Editing a minibinder against a Quinella YlxR family protein

The target, a YlxR family protein from unclassified Quinella: MSKPINMRRCIVCRQVKHKSELLRVVKTADNFSLDLTGKQDGRGAYVCKSQDCVASLMKRRNLDKVFKTKLPDKLYDMIKEQVHM

The starting binder, 94 residues long: QLSRNKRLLRRLRRLYRKLRRKLRRYKNMPNRSAAMEQYIEMLEDMLDNIQQELDIATEGEYGYTELLVALAQQFLQAGQFGDFDDDDDDDEQQ

The site has two chemical characters. The target's Arg8, Arg9, Arg14, Lys19, Arg24 and Arg43 form a positively charged surface, which the binder's second helix meets with Asp45, Asp48, Glu53 and Asp55. Nearby, the target's Pro4, Ile5, Met7 and Val16 offer a nonpolar patch, where the binder's third helix rests.

All structures and effects on binding here are computed, based on a model's assessment of the interface, rather than measured. Edits always name binder residues, and each design is compared with the working design, the best one so far.

1. Q: Is Met46Leu/Asn49Ala a help, a hindrance, or neither for binding? A: A predicted help. On the second helix, Leu46 settles against the target's Ile5, which methionine only grazed. Ala49 gives up a hydrogen bond to the target's Met7 backbone but still lies against Arg8, while the binder's Tyr64 gains packing and a backbone hydrogen bond with target Pro4. A closer nonpolar fit may explain the gain. Both edits enter the working design.

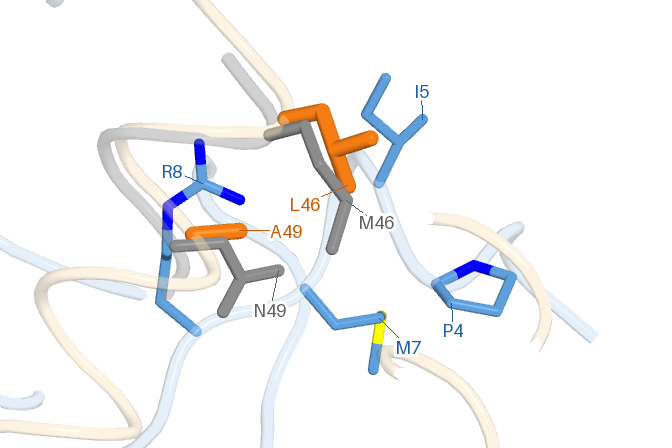
Asn49Ala and Met46Leu, with old side chains gray, new ones orange, and target Pro4, Ile5, Met7 and Arg8 blue. Each close-up shows one of several predicted models, with close polar atoms joined by dashes; the discussion ignores those that don't recur across predictions.

2. Q: Consider Ala49Gly/Gln52Pro/Glu53Gln/Ile56Leu. Does it raise, lower, or preserve binding? A: It lowers predicted binding sharply. The target's Arg9 loses both its salt bridge to binder position 53 and its backbone hydrogen bond to position 52, and Gly49 hardly reaches target Arg8. Glycine and proline also tend to destabilize helices, which may add to the cost.

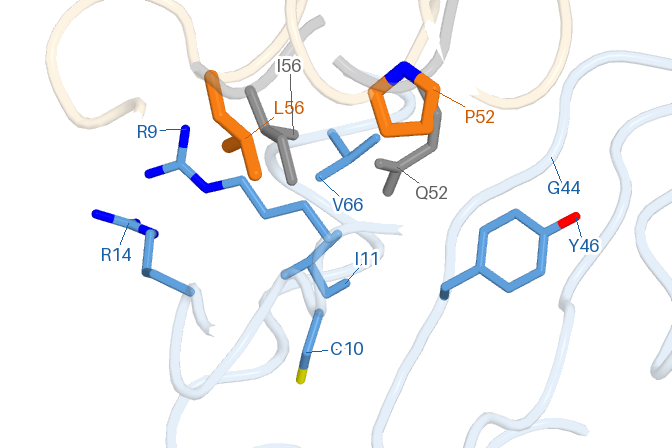
Ile56Leu and Gln52Pro near target Arg9, Ile11, Arg14 and Tyr46.

3. Q: Does Asp48Glu/Glu61Gln leave the target more firmly bound? A: No, less firmly, the model predicts. Glu48 keeps aspartate's salt bridges to target Arg8 and Arg24 and its hydrogen bond to Tyr46. In the binder's loop, neutral Gln61 loses salt bridges to target Arg9 and Arg14. That is the more visible loss, though the longer side chain at 48 could also matter.

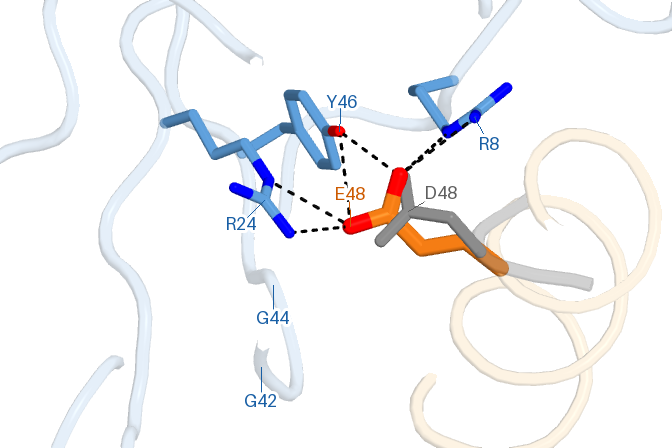
Asp48Glu beside target Arg8, Arg24 and Tyr46.

4. Q: Should Leu46Met/Asp55Trp/Thr58Tyr/Glu61Trp be avoided? A: Yes, predicted binding drops steeply. Trp55 spreads over the target's Arg43, Ala45, Val66 and Phe67 but forfeits the Arg43 salt bridge, and Trp61 loses the bridges to target Arg9 and Arg14. Contacts at binder positions 46 and 58 change little. Added bulk seems a poor substitute for paired charges.

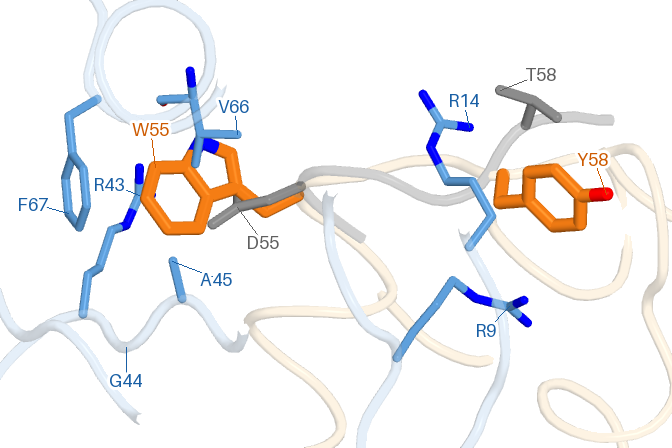
Asp55Trp and Thr58Tyr with target Arg14, Arg43, Val66 and Phe67.

5. Q: Does Asp48Leu/Ile56His strengthen binding? A: No, computed binding gets much weaker. The model cannot place this binder reliably, so its contacts are unknown. Leucine cannot reproduce Asp48's salt bridges to target Arg8 and Arg24, and histidine puts a polar ring where isoleucine lay against target Arg9 and Ile11. Either could be responsible.

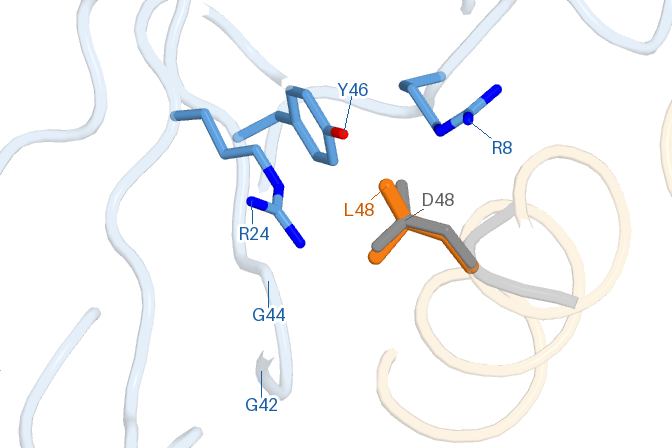
Asp48Leu, laid onto the earlier design's pose, with target Arg8, Arg24 and Tyr46.

6. Q: Does the Asp48Asn/Ala49Ser/Asp55Asn/Leu67Phe variant bind more tightly than the working design? A: No, it is predicted to bind far less tightly, and no dependable arrangement emerges. Asparagine is about aspartate's size but lacks its charge, so losing the salt bridges to target Arg8, Arg24 and Arg43 is a plausible cause, though the other two edits may contribute.

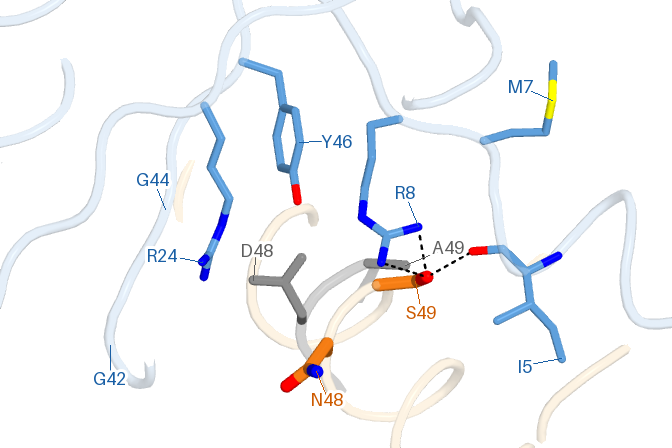
Asp48Asn and Ala49Ser near target Met7, Arg8, Arg24 and Tyr46.

7. Q: What is the verdict on Gln51Ala/Glu53Gln: help, hindrance, or neither? A: A large predicted hindrance. Gln51 lay against target Arg43 and Glu53 paired with target Arg9, and neither replacement holds a lasting contact. Neighboring binder residues also lose packing on the target's Arg8, Ile11 and Tyr46. A new bridge from binder Glu59 to target Arg14 apparently cannot compensate.

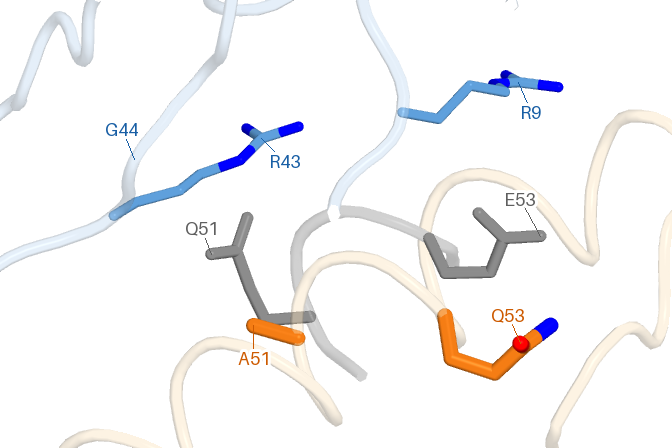
Gln51Ala and Glu53Gln with target Arg9, Arg43 and Gly44.

8. Q: Consider Leu46Met/Glu59Pro. Does binding rise, fall, or hold? A: It falls in the prediction. Met46 still rests on target Ile5, and loop position 59 has no stable partner before or after. However, the binder's Tyr64 loses its hold on target Pro4, suggesting an indirect effect of altered packing or a stiffer loop.

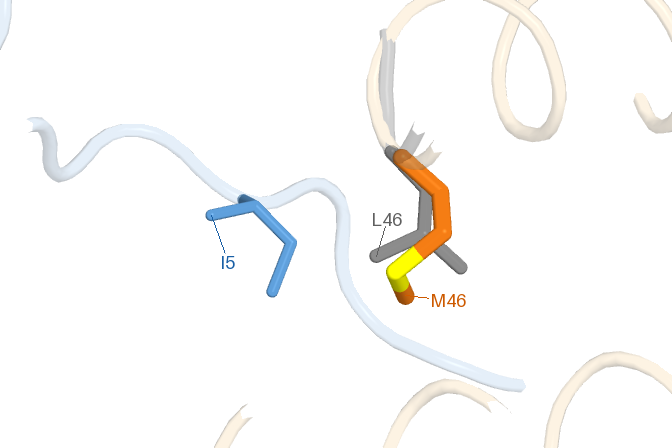
Leu46Met beside target Ile5.

9. Q: Is the target held more firmly with Lys6Arg/Asp55Ala/Thr58Arg/Tyr64Glu? A: No, far less firmly by the model's estimate, and the binder's placement is uncertain. The edits remove the acid that paired with target Arg43 and put a charge where Tyr64 covered target Pro4, Met7 and Val16. Both parts of the site probably suffer.

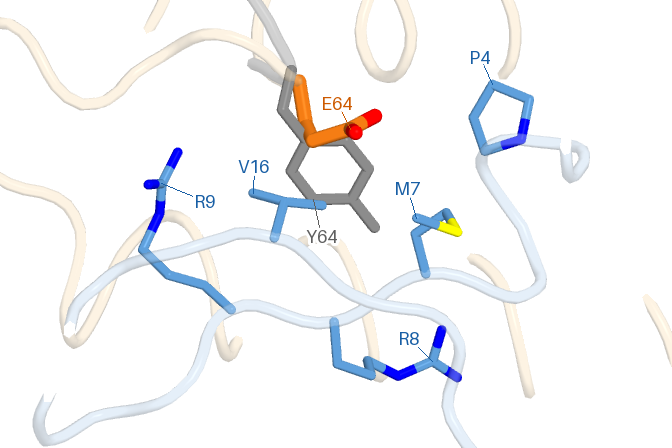
Tyr64Glu, laid onto the earlier design's pose, with target Pro4, Met7 and Val16.

10. Q: Should Met36Val/Gln52Asn/Ile56Val/Leu71Tyr be avoided? A: No, it boosts predicted binding. Asn52 keeps the hydrogen bond to the target's Arg9 backbone and now touches Arg8 as well as Tyr46. Val56 retains isoleucine's contacts and adds packing against target Arg14. On the third helix, Tyr71 reaches target Pro4 in addition to Ile5, and binder Leu68 also meets Pro4. Position 36 makes no steady contact. Shorter central side chains and a broader ring may improve the fit, but no edit can be credited alone. All four join the working design.

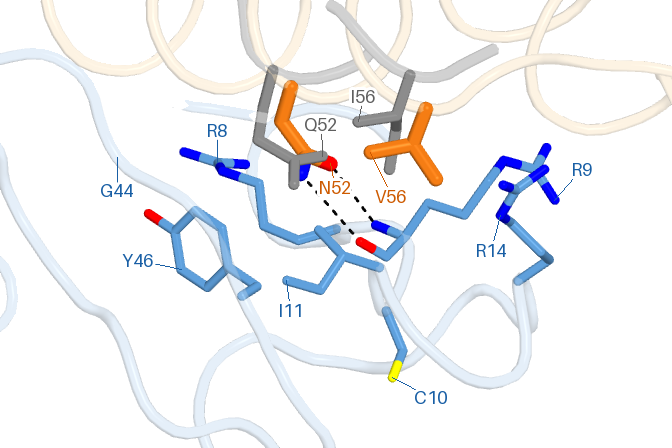
Ile56Val and Gln52Asn among target Arg8, Arg9, Ile11, Arg14 and Tyr46.

11. Q: Does Asp48Thr/Asn52Gln/Glu53Asp/Tyr71Asn strengthen binding? A: No, modelled binding weakens greatly. Thr48 loses the salt bridges to target Arg8 and Arg24 and the hydrogen bond to Tyr46. Gln52 no longer leans on target Arg8, nor Asn71 on target Pro4. Asp53 keeps the bridge to target Arg9, so the damage more likely lies in the other edits.

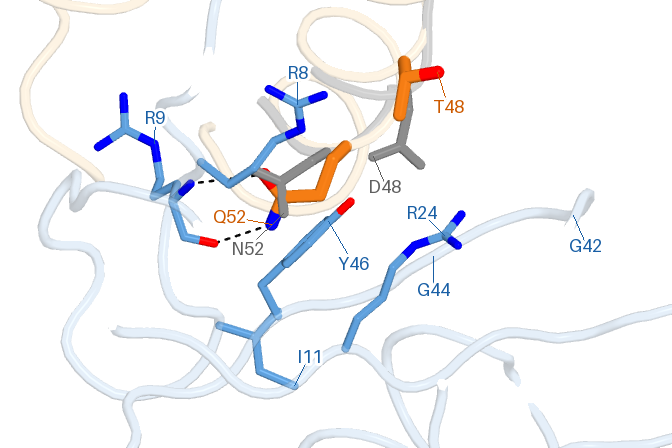
Asn52Gln and Asp48Thr with target Arg8, Arg9, Arg24 and Tyr46.

12. Q: Does the Leu46Lys/Ala49Ser/Tyr64Asn/Tyr71Met variant bind more tightly? A: No, it is expected to bind much less tightly, and the binder shifts position. Lys46 leaves target Ile5, Ser49 only brushes target Arg8, and neither Asn64 nor Met71 stays in contact. Losing so much of the grip on the nonpolar patch is the likely reason.

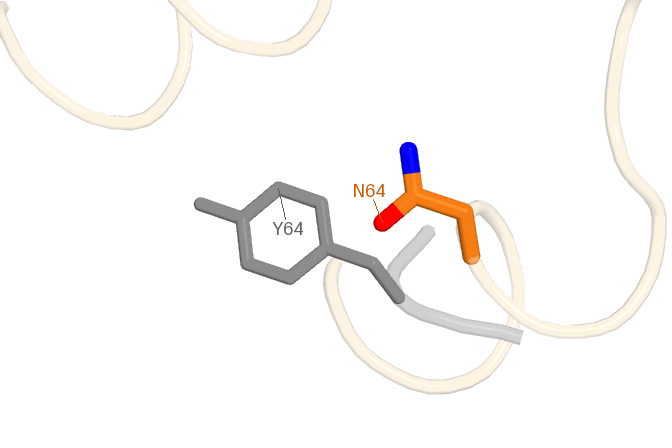
Tyr64Asn, with the old binder laid onto the new pose and no target residue close enough to draw.

13. Q: Is Leu46Met/Asp55Leu/Tyr64Val/Leu68Tyr a help, a hindrance, or neither? A: A major hindrance to predicted binding. Leu55 trades the salt bridge with target Arg43 for nonpolar contacts with Ala45, Val66 and Phe67. Val64 reaches only target Val16. Tyr68 adds a hydrogen bond to the target's Met7 backbone, but that seems too little to repay the losses.

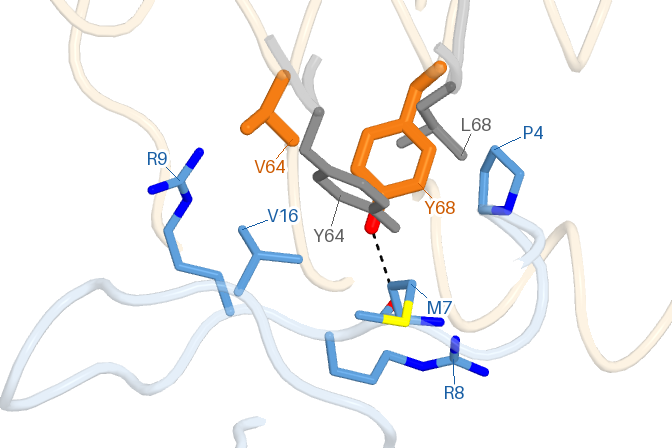
Tyr64Val and Leu68Tyr near target Pro4, Met7 and Val16.

14. Q: Consider Lys22Arg/Tyr64Phe. Does it raise, lower, or preserve binding? A: It roughly preserves predicted binding. Phe64 loses tyrosine's hydrogen bonds to the target backbone but still covers Pro4, Met7 and Val16. Position 22, on the binder's first helix, has no lasting target contact. The ring appears to matter more than its hydroxyl. The working design stays unchanged.

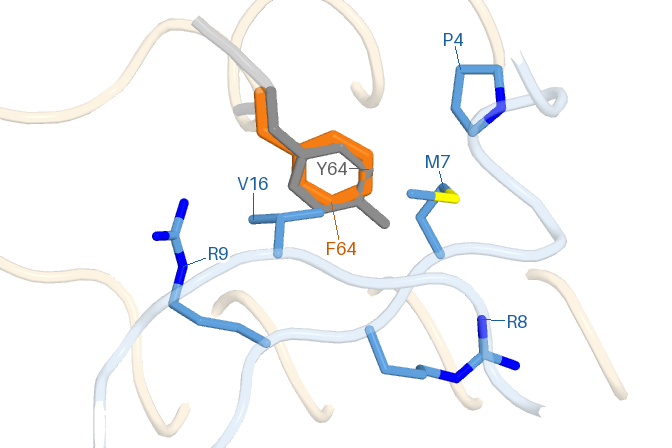
Tyr64Phe against target Pro4, Met7 and Val16.

15. Q: Does Tyr26Leu/Tyr64Phe leave the target more firmly bound? A: No, about as firmly, according to the prediction. Neither residue at binder position 26 engages the target, and Phe64 again keeps the packing without the hydrogen bonds. This supports the idea that the hydroxyl is dispensable. Neither edit is carried forward.

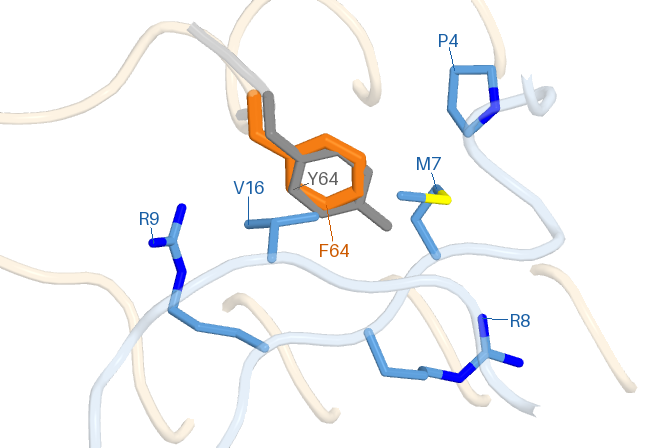
Tyr64Phe with target Pro4, Met7, Arg8, Arg9 and Val16.

16. Q: Should Ala49Leu/Leu67Phe be avoided? A: Yes, computed binding drops. Leu49 still meets target Arg8, and Phe67 makes fuller contact with target Pro4. Yet the binder's Asp45 loses its salt bridge to Arg8, and its Tyr64 loses touch with Pro4. The larger side chains may be crowding out their neighbors.

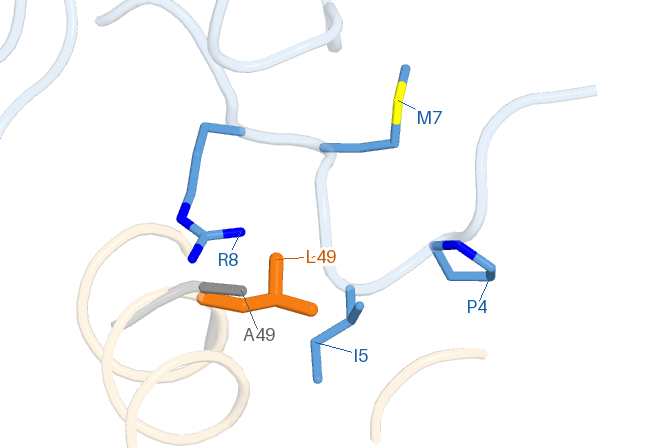
Ala49Leu near target Pro4, Ile5, Met7 and Arg8.

17. Q: Does Leu46Ser/Tyr64Leu/Thr65Leu/Leu67Met strengthen binding? A: No, predicted binding gets far weaker. Ser46 lets go of target Ile5, and Leu64 keeps target Val16 but misses Pro4 and Met7. Binder positions 65 and 67 lose their glancing contacts. Being nonpolar may not suffice at position 64 without the breadth of a ring.

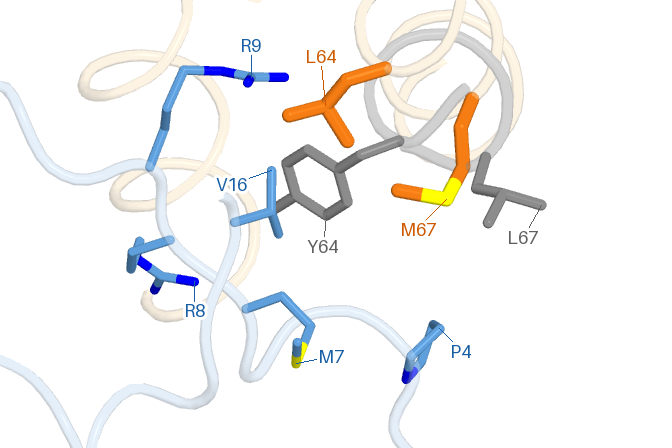
Tyr64Leu and Leu67Met with target Pro4, Met7 and Val16.

18. Q: Does the Leu46Gln/Asp48Glu/Glu53Lys/Leu68Met variant bind more tightly than the working design? A: No, far less tightly in the model, which finds no trustworthy pose. Lys53 puts a positive charge where glutamate paired with target Arg9, and Gln46 makes target Ile5's partner polar. Repulsion and lost packing are reasonable guesses, with no contacts to confirm them.

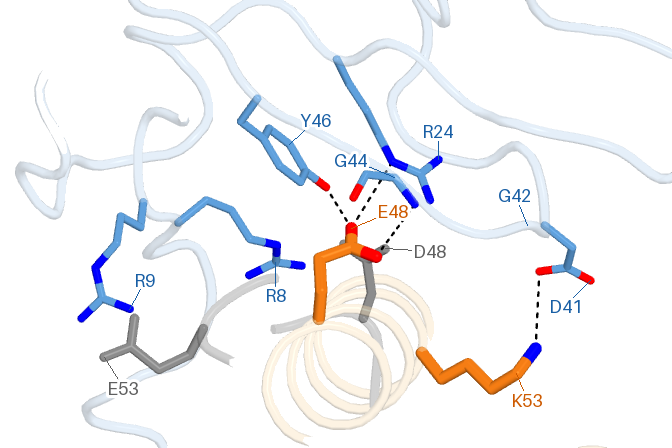
Asp48Glu and Glu53Lys near target Arg8, Arg9, Arg24 and Tyr46.

19. Q: What is the verdict on Tyr64Met/Tyr71Met: help, hindrance, or neither? A: A predicted hindrance. Met64 keeps target Met7 and Val16, and Met71 keeps target Ile5, but both lose Pro4, as does the binder's Leu68. Tyr64's hydrogen bonds go too. Flexible chains seem to cover this patch less well than flat rings, which often stack favorably on proline.

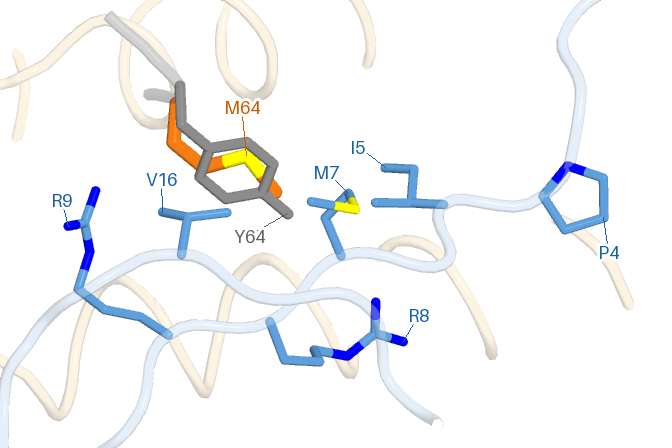
Tyr64Met among target Pro4, Ile5, Met7 and Val16.

The best design overall is design 10, which carries Met36Val/Met46Leu/Asn49Ala/Gln52Asn/Ile56Val/Leu71Tyr. It is predicted to bind far better than the starting binder, and its interface is modelled with confidence.

Its sequence: QLSRNKRLLRRLRRLYRKLRRKLRRYKNMPNRSAAVEQYIEMLEDLLDAIQNELDVATEGEYGYTELLVAYAQQFLQAGQFGDFDDDDDDDEQQ

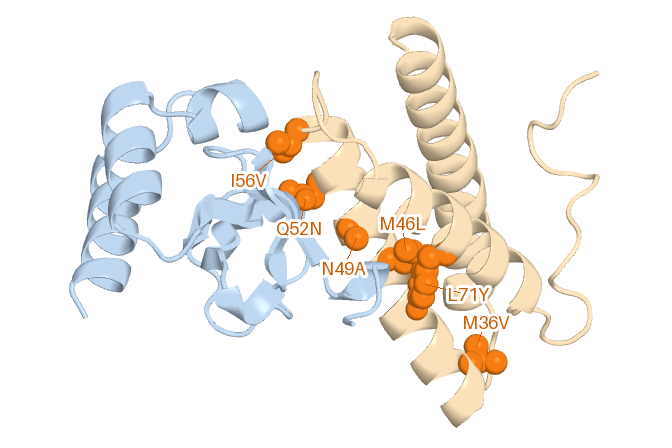
The whole final complex, with the target pale blue, the binder pale orange, and side chains that differ from the start as orange spheres.

What does this target want from a binder? The predictions favor an acidic second helix facing its positive surface: binder Asp45 pairs with target Arg8 and Lys19, Asp48 with Arg8 and Arg24, Glu53 with Arg9, and Asp55 with Arg43. Between these acids they favor compact side chains, with Ala49 against target Arg8, Asn52 bonding to the target's Arg9 backbone, and Val56 against target Arg9, Ile11 and Arg14.

On the nonpolar patch, they favor Leu46 against target Ile5, Leu68 against target Pro4, and Tyr71 across both. Binder position 64 does best with an aromatic ring spanning target Pro4, Met7 and Val16, and tyrosine and phenylalanine serve about equally.

The predictions disfavor neutralizing or reversing the interface acids, even in exchange for new nonpolar contacts. They also go against glycine or proline within the binding helix, extra bulk at binder positions 49 and 67, polar residues at 46, and loss of the rings at 64 and 71. Because every design combines edits, these broad patterns are better supported than the verdict on any single residue.